Interviewer: The target is the DNA polymerase sliding clamp from Thermoprotei.

Target sequence: MTVKCEAYLVEEALQSIKNALLKYLQASCKRVLAMVRLTGQRRVRIDFYGLYNYYEGTESFPRFIDAYSYAVQCTSLDTVSQVLGGVVSEGGESGYQLVLSIERFEDVCREVSIQSEEQS

Starting minibinder: MITSEEFLKQLRLFLGEENPLVKEAEEVFKKLSSGEIEKEIEKMRKEFEKKPFGGIEQYYKILIKLIKKYLSILKAKVEKKNQ

Co-folded model of the target and the binder:
Amino acid sequence: MTVKCEAYLVEEALQSIKNALLKYLQASCKRVLAMVRLTGQRRVRIDFYGLYNYYEGTESFPRFIDAYSYAVQCTSLDTVSQVLGGVVSEGGESGYQLVLSIERFEDVCREVSIQSEEQS
Amino acid sequence: MITSEEFLKQLRLFLGEENPLVKEAEEVFKKLSSGEIEKEIEKMRKEFEKKPFGGIEQYYKILIKLIKKYLSILKAKVEKKNQ
Repeated sequence: MTVKCEAYLVEEALQSIKNALLKYLQASCKRVLAMVRLTGQRRVRIDFYGLYNYYEGTESFPRFIDAYSYAVQCTSLDTVSQVLGGVVSEGGESGYQLVLSIERFEDVCREVSIQSEEQS
Repeated sequence: MITSEEFLKQLRLFLGEENPLVKEAEEVFKKLSSGEIEKEIEKMRKEFEKKPFGGIEQYYKILIKLIKKYLSILKAKVEKKNQ
């Protein structure tokens, strides 16, 4: 099956999945950091199931996985990973997870906290 | 390695200050030496490293189970000292 790649749809797909991640982080950063520090983990692993609850569907991409699959097919796994700020790999209950170093996760959480404060 | 004080700080952030497990940990940690506590915390951390790979939600459930397990071990040490 051949997917028709359109620039505006690629941008929509990438923005949609990035927004889901940002909403997840806004809600979860402090608790996730605490958990990672309690366990001494050097990496943070986010199952895509965690992102699904924060995904706002679009007409073109009703589900997170629809947008994700389109973006990967029309660009690359490396491009999508870079947009999400980590590495997408196999794993977890959904079959996919985003992996970040704790250092990068801390930086992203700091940035998200600043953005949250500006909006409120 | 994490200190007992830092562990409590992160536990409060993880579960909330009013969580019954946090309250229990605070009481138990008062009755034991830092060395005893930190030794058990490091065992918990090593056991967590051995758990199956999963996402944050699965790690959350596993971590709560391990915290309960190791608090029970520490409580038993407190009981032994009271005898």

Designer: All structures and binding outcomes here are computed, not measured.

Interviewer: The first step swaps binder Phe48 to Thr, Phe53 to Gln and Gly55 to Arg. What happens?

Designer: Computed binding goes down, so the starting design remains the parent. Arg55 gains a salt bridge to target Glu93 and Gln53 a hydrogen bond to target Gln41. These may not repay the lost aromatic packing on target Gln41, Arg45 and Gln97.

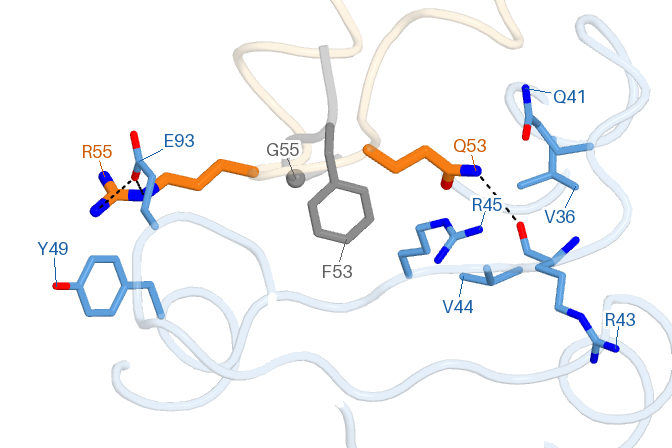
Phe53 to Gln and Gly55 to Arg near target Gln41, Arg45 and Glu93, with old side chains gray, new ones orange and target residues blue. The close-ups each come from a single predicted structure, whose polar contacts are dashed; the description keeps to bonds found in a majority of the models.

Interviewer: Phe14 to Leu, Glu40 to Ile, Gly55 to Asn and Tyr59 to Ser?

Designer: The set is predicted to be neutral and is not kept. In the first helix, Leu14 retains target Leu38 and trades Met35 for Arg31 and Ala34. Ser59 still touches target Met35.

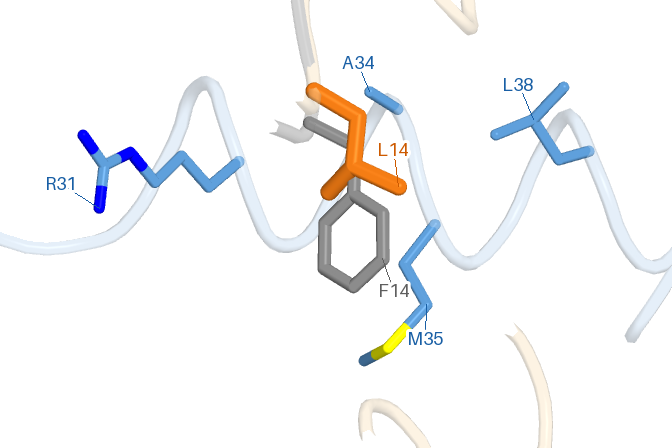
Phe14 to Leu beside target Arg31, Ala34, Met35 and Leu38.

Interviewer: Phe7 to Val, Gln10 to Tyr, Leu11 to Asn and Gln58 to Asn?

Designer: This is expected to be a much weaker binder, with no reliable placement on the target. The parent's Phe7, Gln10 and Leu11 all touch target Leu38, so disrupting that largely hydrophobic cover may be responsible.

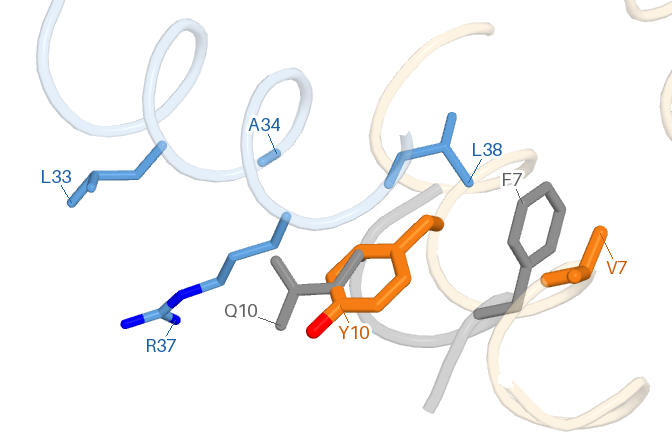
Gln10 to Tyr and Phe7 to Val near target Arg37 and Leu38.

Interviewer: Gly55 to Met and Ile56 to Val?

Designer: Computed binding holds level, and the parent stays. Val56, in the fourth helix, keeps target Val32 but loses Met35 and a backbone hydrogen bond to target Arg45. Met55 settles against target Asp47, perhaps compensating.

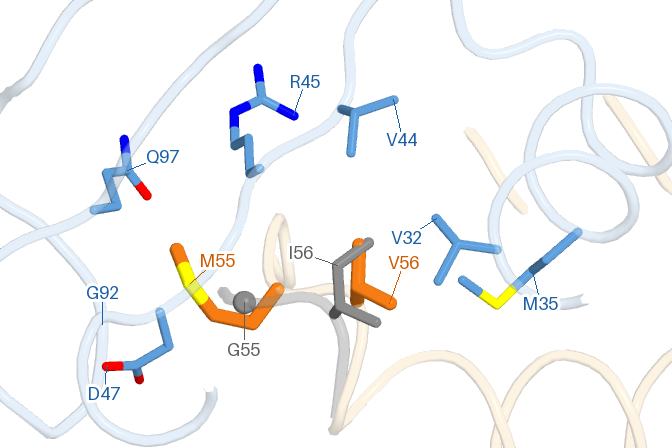
Ile56 to Val and Gly55 to Met near target Val32, Met35 and Asp47.

Interviewer: Phe14 to Trp and Arg45 to Asn?

Designer: The pair is predicted to be deleterious. Binder Arg45, in the third helix, hydrogen-bonds to the backbone of target Arg37 and Leu38. The shorter Asn bonds to target Thr39 instead, and the binder shifts, though Trp14 could contribute.

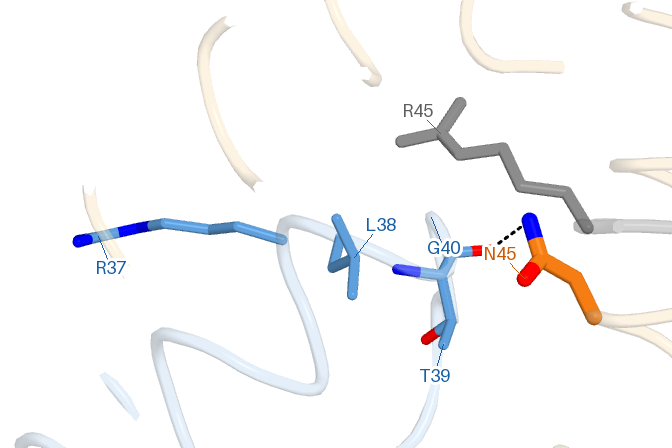
Binder Arg45 to Asn beside target Arg37, Leu38 and Thr39.

Interviewer: Arg45 to Tyr, Ile56 to Met and Gln58 to Asn?

Designer: Computed binding drops sharply, and the binder's placement becomes uncertain. Tyr probably cannot reproduce arginine's backbone bonds, but the other swaps also alter interface residues.

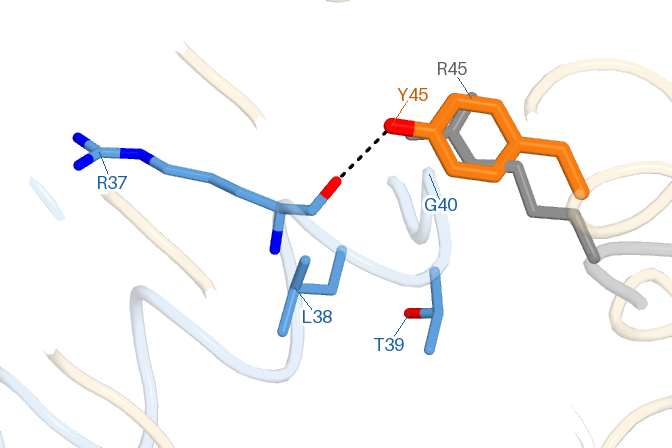
Binder Arg45 to Tyr near target Arg37, Leu38 and Thr39.

Interviewer: Phe7 to Leu and Ile56 to Trp?

Designer: A weaker binder is expected. Leu7 still meets target Leu38, and Trp56 still meets target Val32 and Met35, but the backbone bond to target Arg45 disappears. The large ring may crowd that site.

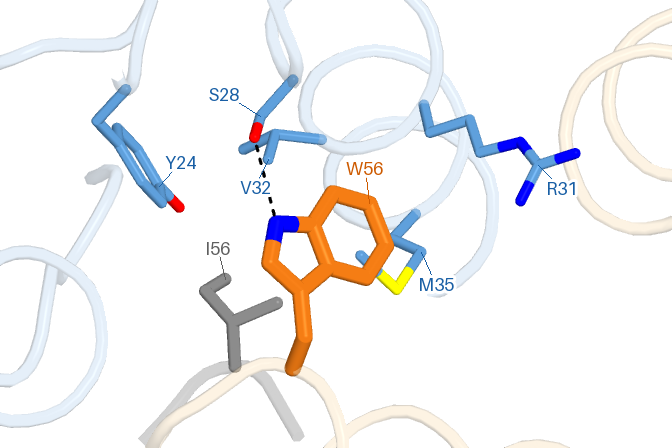
Ile56 to Trp near target Tyr24, Val32 and Met35.

Interviewer: Gln10 to Ser, Leu13 to Glu, Phe53 to Glu and Glu57 to Asn?

Designer: Computed binding goes up, making this the new parent. Glu53, in a loop, replaces packing on target Arg45 with a salt bridge, while Glu13 lies near target Arg37. Backbone bonds to target Arg31 and Gln97 also appear. Charge matching plausibly helps, though no swap is isolated.

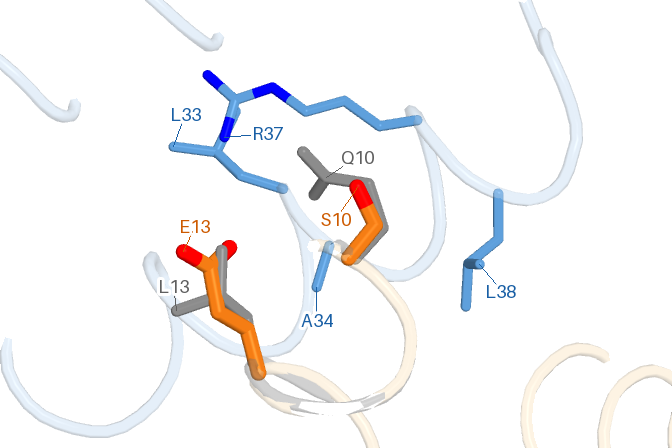
Gln10 to Ser and Leu13 to Glu near target Ala34, Arg37 and Leu38.

Interviewer: Ser10 to Asp, Gly55 to Asn and Asn57 to Glu?

Designer: These are predicted to be deleterious. Asp10 adds contact with target Arg37 but puts a charge against hydrophobic Leu38. Binder Gly54 also loses its backbone bond to target Gln97.

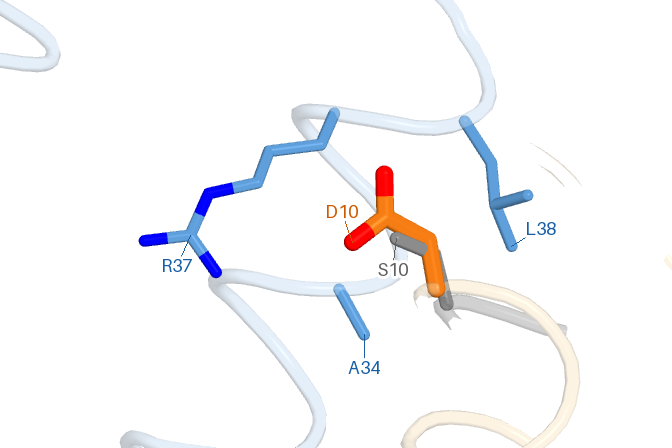
Ser10 to Asp beside target Arg37 and Leu38.

Interviewer: Phe48 to Ser and Lys51 to Leu?

Designer: Computed binding falls. Ser48 hydrogen-bonds to the backbone of target Thr39 but gives up Gln41, and the backbone bonds to target Arg31 and Gln97 vanish. As with Thr, a small polar residue may cover too little here.

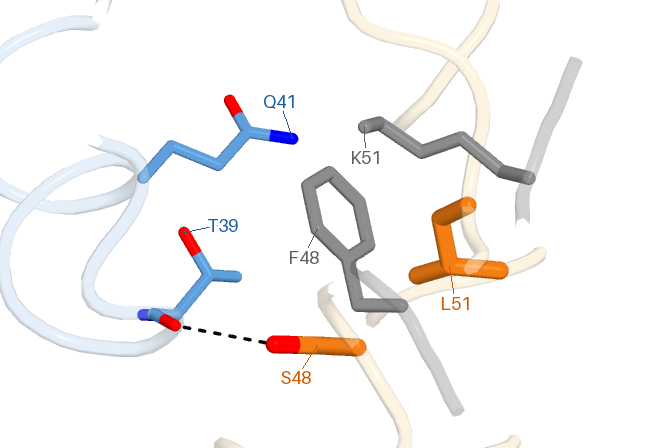
Phe48 to Ser and Lys51 to Leu near target Thr39 and Gln41.

Interviewer: Phe7 to Tyr, Phe48 to Met and Tyr60 to Phe?

Designer: The combination is predicted to be beneficial and becomes the parent. Tyr7 keeps target Leu38, and Met48 keeps Thr39. Without the hydroxyl, Phe60 extends from target Arg31 onto Val32 and Met35. Binder Glu53 adds a salt bridge to target Arg43, and Ile56 reaches target Val44 and Ile46, suggesting a snugger fit.

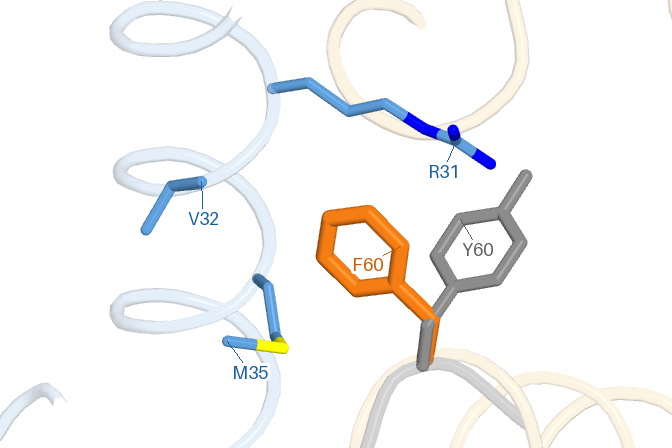
Tyr60 to Phe beside target Arg31, Val32 and Met35.

Interviewer: Tyr7 to Phe, Ser10 to Phe, Phe60 to Tyr and Tyr70 to Leu?

Designer: Computed binding goes far down. Tyr60 loses target Val32, and binder Glu13 loses the salt bridge it makes to target Arg37 in the parent. Bulky Phe10, now against target Ala34 and Leu38, may disturb that pairing.

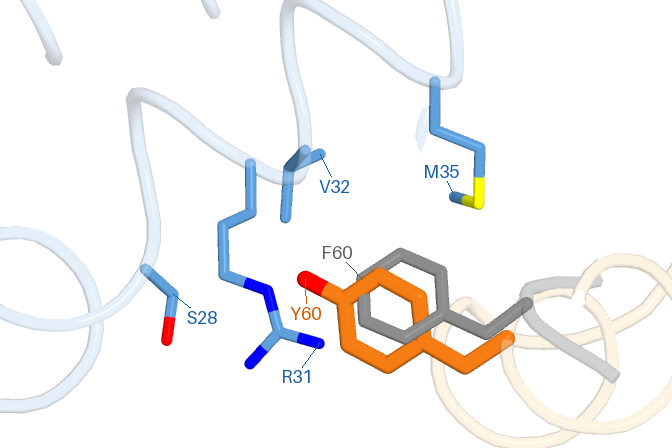
Phe60 to Tyr beside target Arg31, Val32 and Met35.

Interviewer: Tyr59 to Arg and Phe60 to Gln?

Designer: This is expected to be a stronger binder, and it takes over as parent. Arg59 stays against target Met35 and turns packing on Gln41 into a hydrogen bond. Gln60 touches only Met35, so the ring seems dispensable in this pairing.

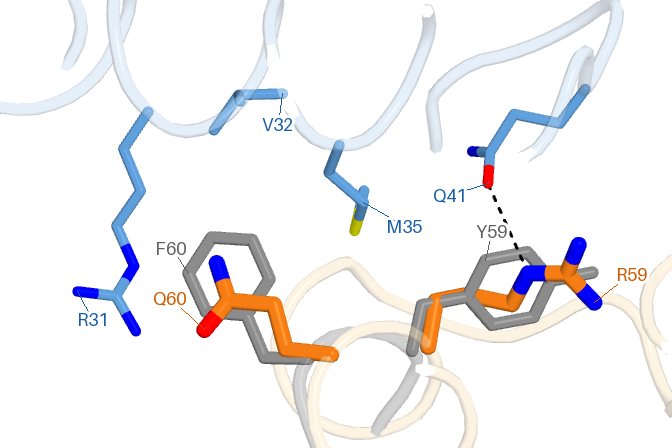
Phe60 to Gln and Tyr59 to Arg near target Met35 and Gln41.

Interviewer: Ser4 to Phe, Phe14 to Leu, Ile41 to Leu and Met48 to Phe?

Designer: Computed binding declines. Leu14 and binder Ile56 both lose target Met35, and Arg59 loses its bond to target Gln41. Leu14 appeared earlier in a neutral set, so any cost may depend on its neighbours.

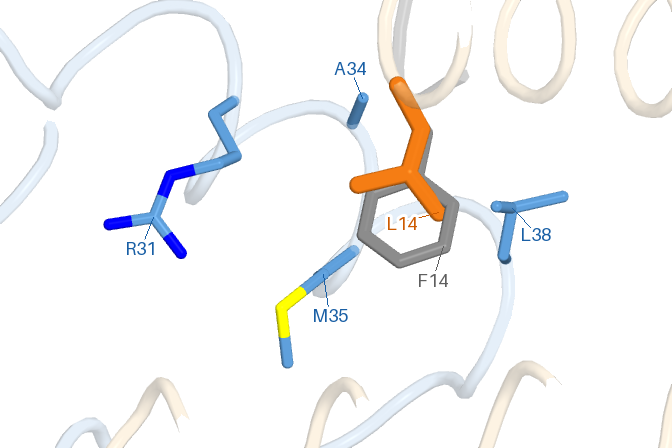
Phe14 to Leu near target Arg31, Met35 and Leu38.

Interviewer: Glu13 to Asp, Glu53 to Asn, Ile56 to Tyr and Gln60 to Asn?

Designer: The set is predicted to be strongly deleterious. Asp13 switches from target Arg37 to Lys30, and uncharged Asn53 forfeits its salt bridges. Tyr56 bonds to target Arg31 but leaves Tyr24 and the strand from Val44 to Ile46, while Asn60 only grazes the surface.

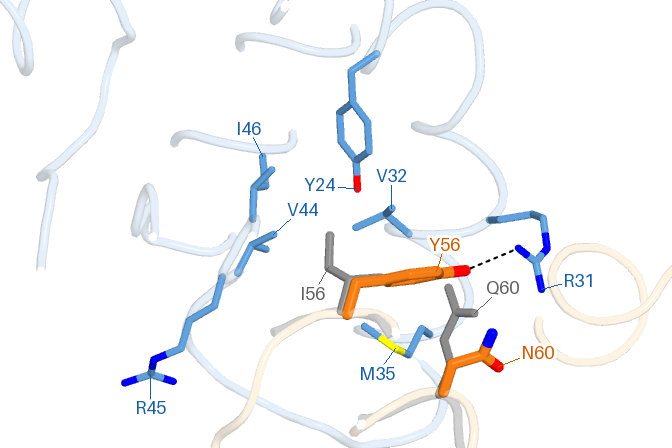
Ile56 to Tyr and Gln60 to Asn near target Tyr24, Arg31, Met35 and Val44.

Interviewer: Leu11 to Thr, Glu13 to Asp, Gln60 to Val and Leu63 to Phe?

Designer: A far weaker binder is expected. Thr11 hardly reaches target Leu38, Phe63 loses Met35, and Asp13 again misses Arg37. Hydrophobic fit and charge pairing both seem to suffer.

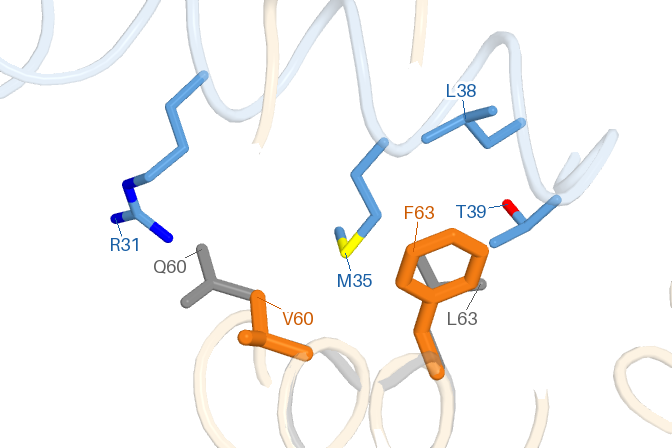
Leu63 to Phe and Gln60 to Val near target Met35, Leu38 and Thr39.

Interviewer: Gly55 to Asn, Arg59 to Ser and Gln60 to Phe?

Designer: Computed binding falls steeply. Phe60 regains target Arg31 and Val32, but Ser59 lacks the bond to Gln41, and binder Ile56 leaves Met35. Each new residue has appeared in a neutral or beneficial set, so the contacts only partly explain the drop.

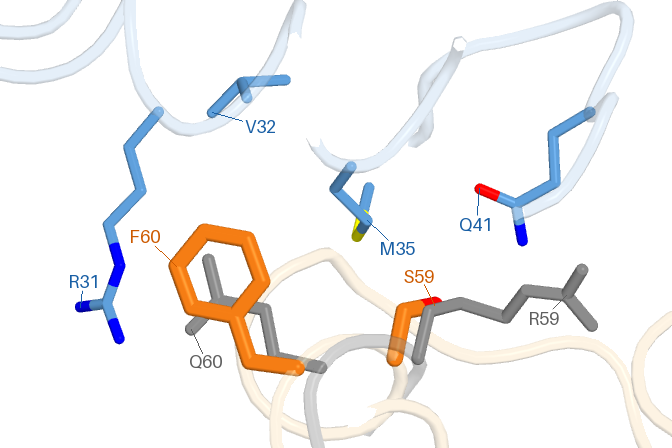
Gln60 to Phe and Arg59 to Ser near target Val32, Met35 and Gln41.

Interviewer: Glu53 to Asp, Ile56 to His and Leu63 to Asp?

Designer: These are predicted to be highly deleterious. Asp53 pairs with target Arg45 but no longer Arg43. His56 loses nearly all of isoleucine's packing, and Asp63 abandons target Met35 and Leu38, a greasy surface ill suited to charge.

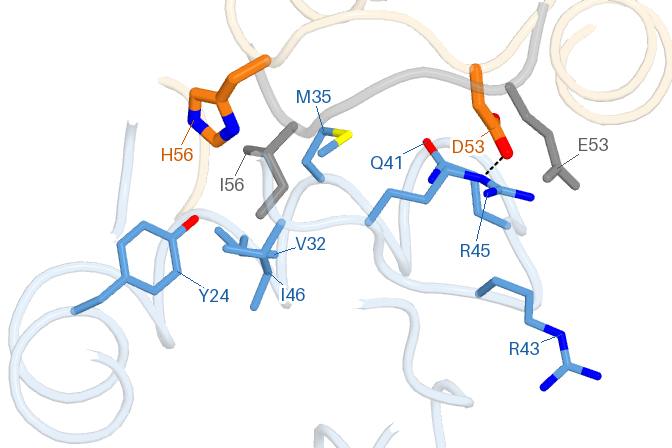
Ile56 to His and Glu53 to Asp near target Val32, Arg43 and Arg45.

Interviewer: Which design comes out best?

Designer: The parent from step 13, expected to be a much stronger binder than the start. It carries Tyr7, Ser10, Glu13, Met48, Glu53, Asn57, Arg59 and Gln60.

Final sequence: MITSEEYLKSLREFLGEENPLVKEAEEVFKKLSSGEIEKEIEKMRKEMEKKPEGGINQRQKILIKLIKKYLSILKAKVEKKNQ

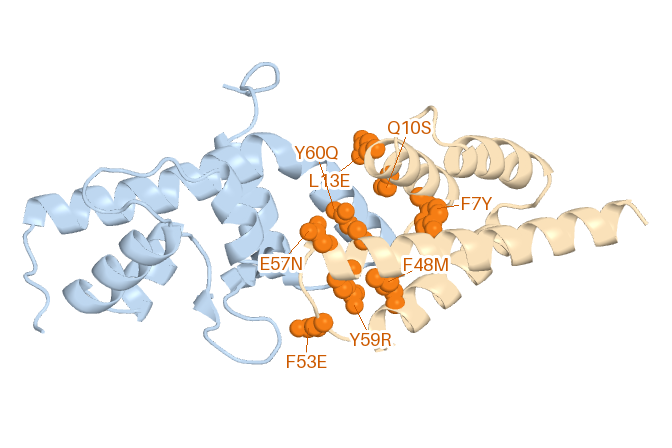
The final complex, with the target pale blue, the binder pale orange and changed side chains as orange spheres.

Interviewer: What does this target want from a binder?

Designer: The predictions favor hydrophobic cover over target Met35, Leu38 and Thr39, supplied by aromatics at binder positions 7 and 14, leucines at 11 and 63, and Met48. Binder Ile56 fits between the target's helical surface and strand, with Val tolerated in one pairing.

Around that core, they favor long charged side chains: Glu13 for target Arg37, Glu53 for target Arg43 and Arg45, Arg59 alongside Gln60 for target Gln41, and binder Arg45 for the backbone of target Arg37 and Leu38.

They disfavor shortening those side chains, rings at 10 or 56, and small polar residues at 11, 48 or 63. Since the swaps always come in groups, each preference is an inference.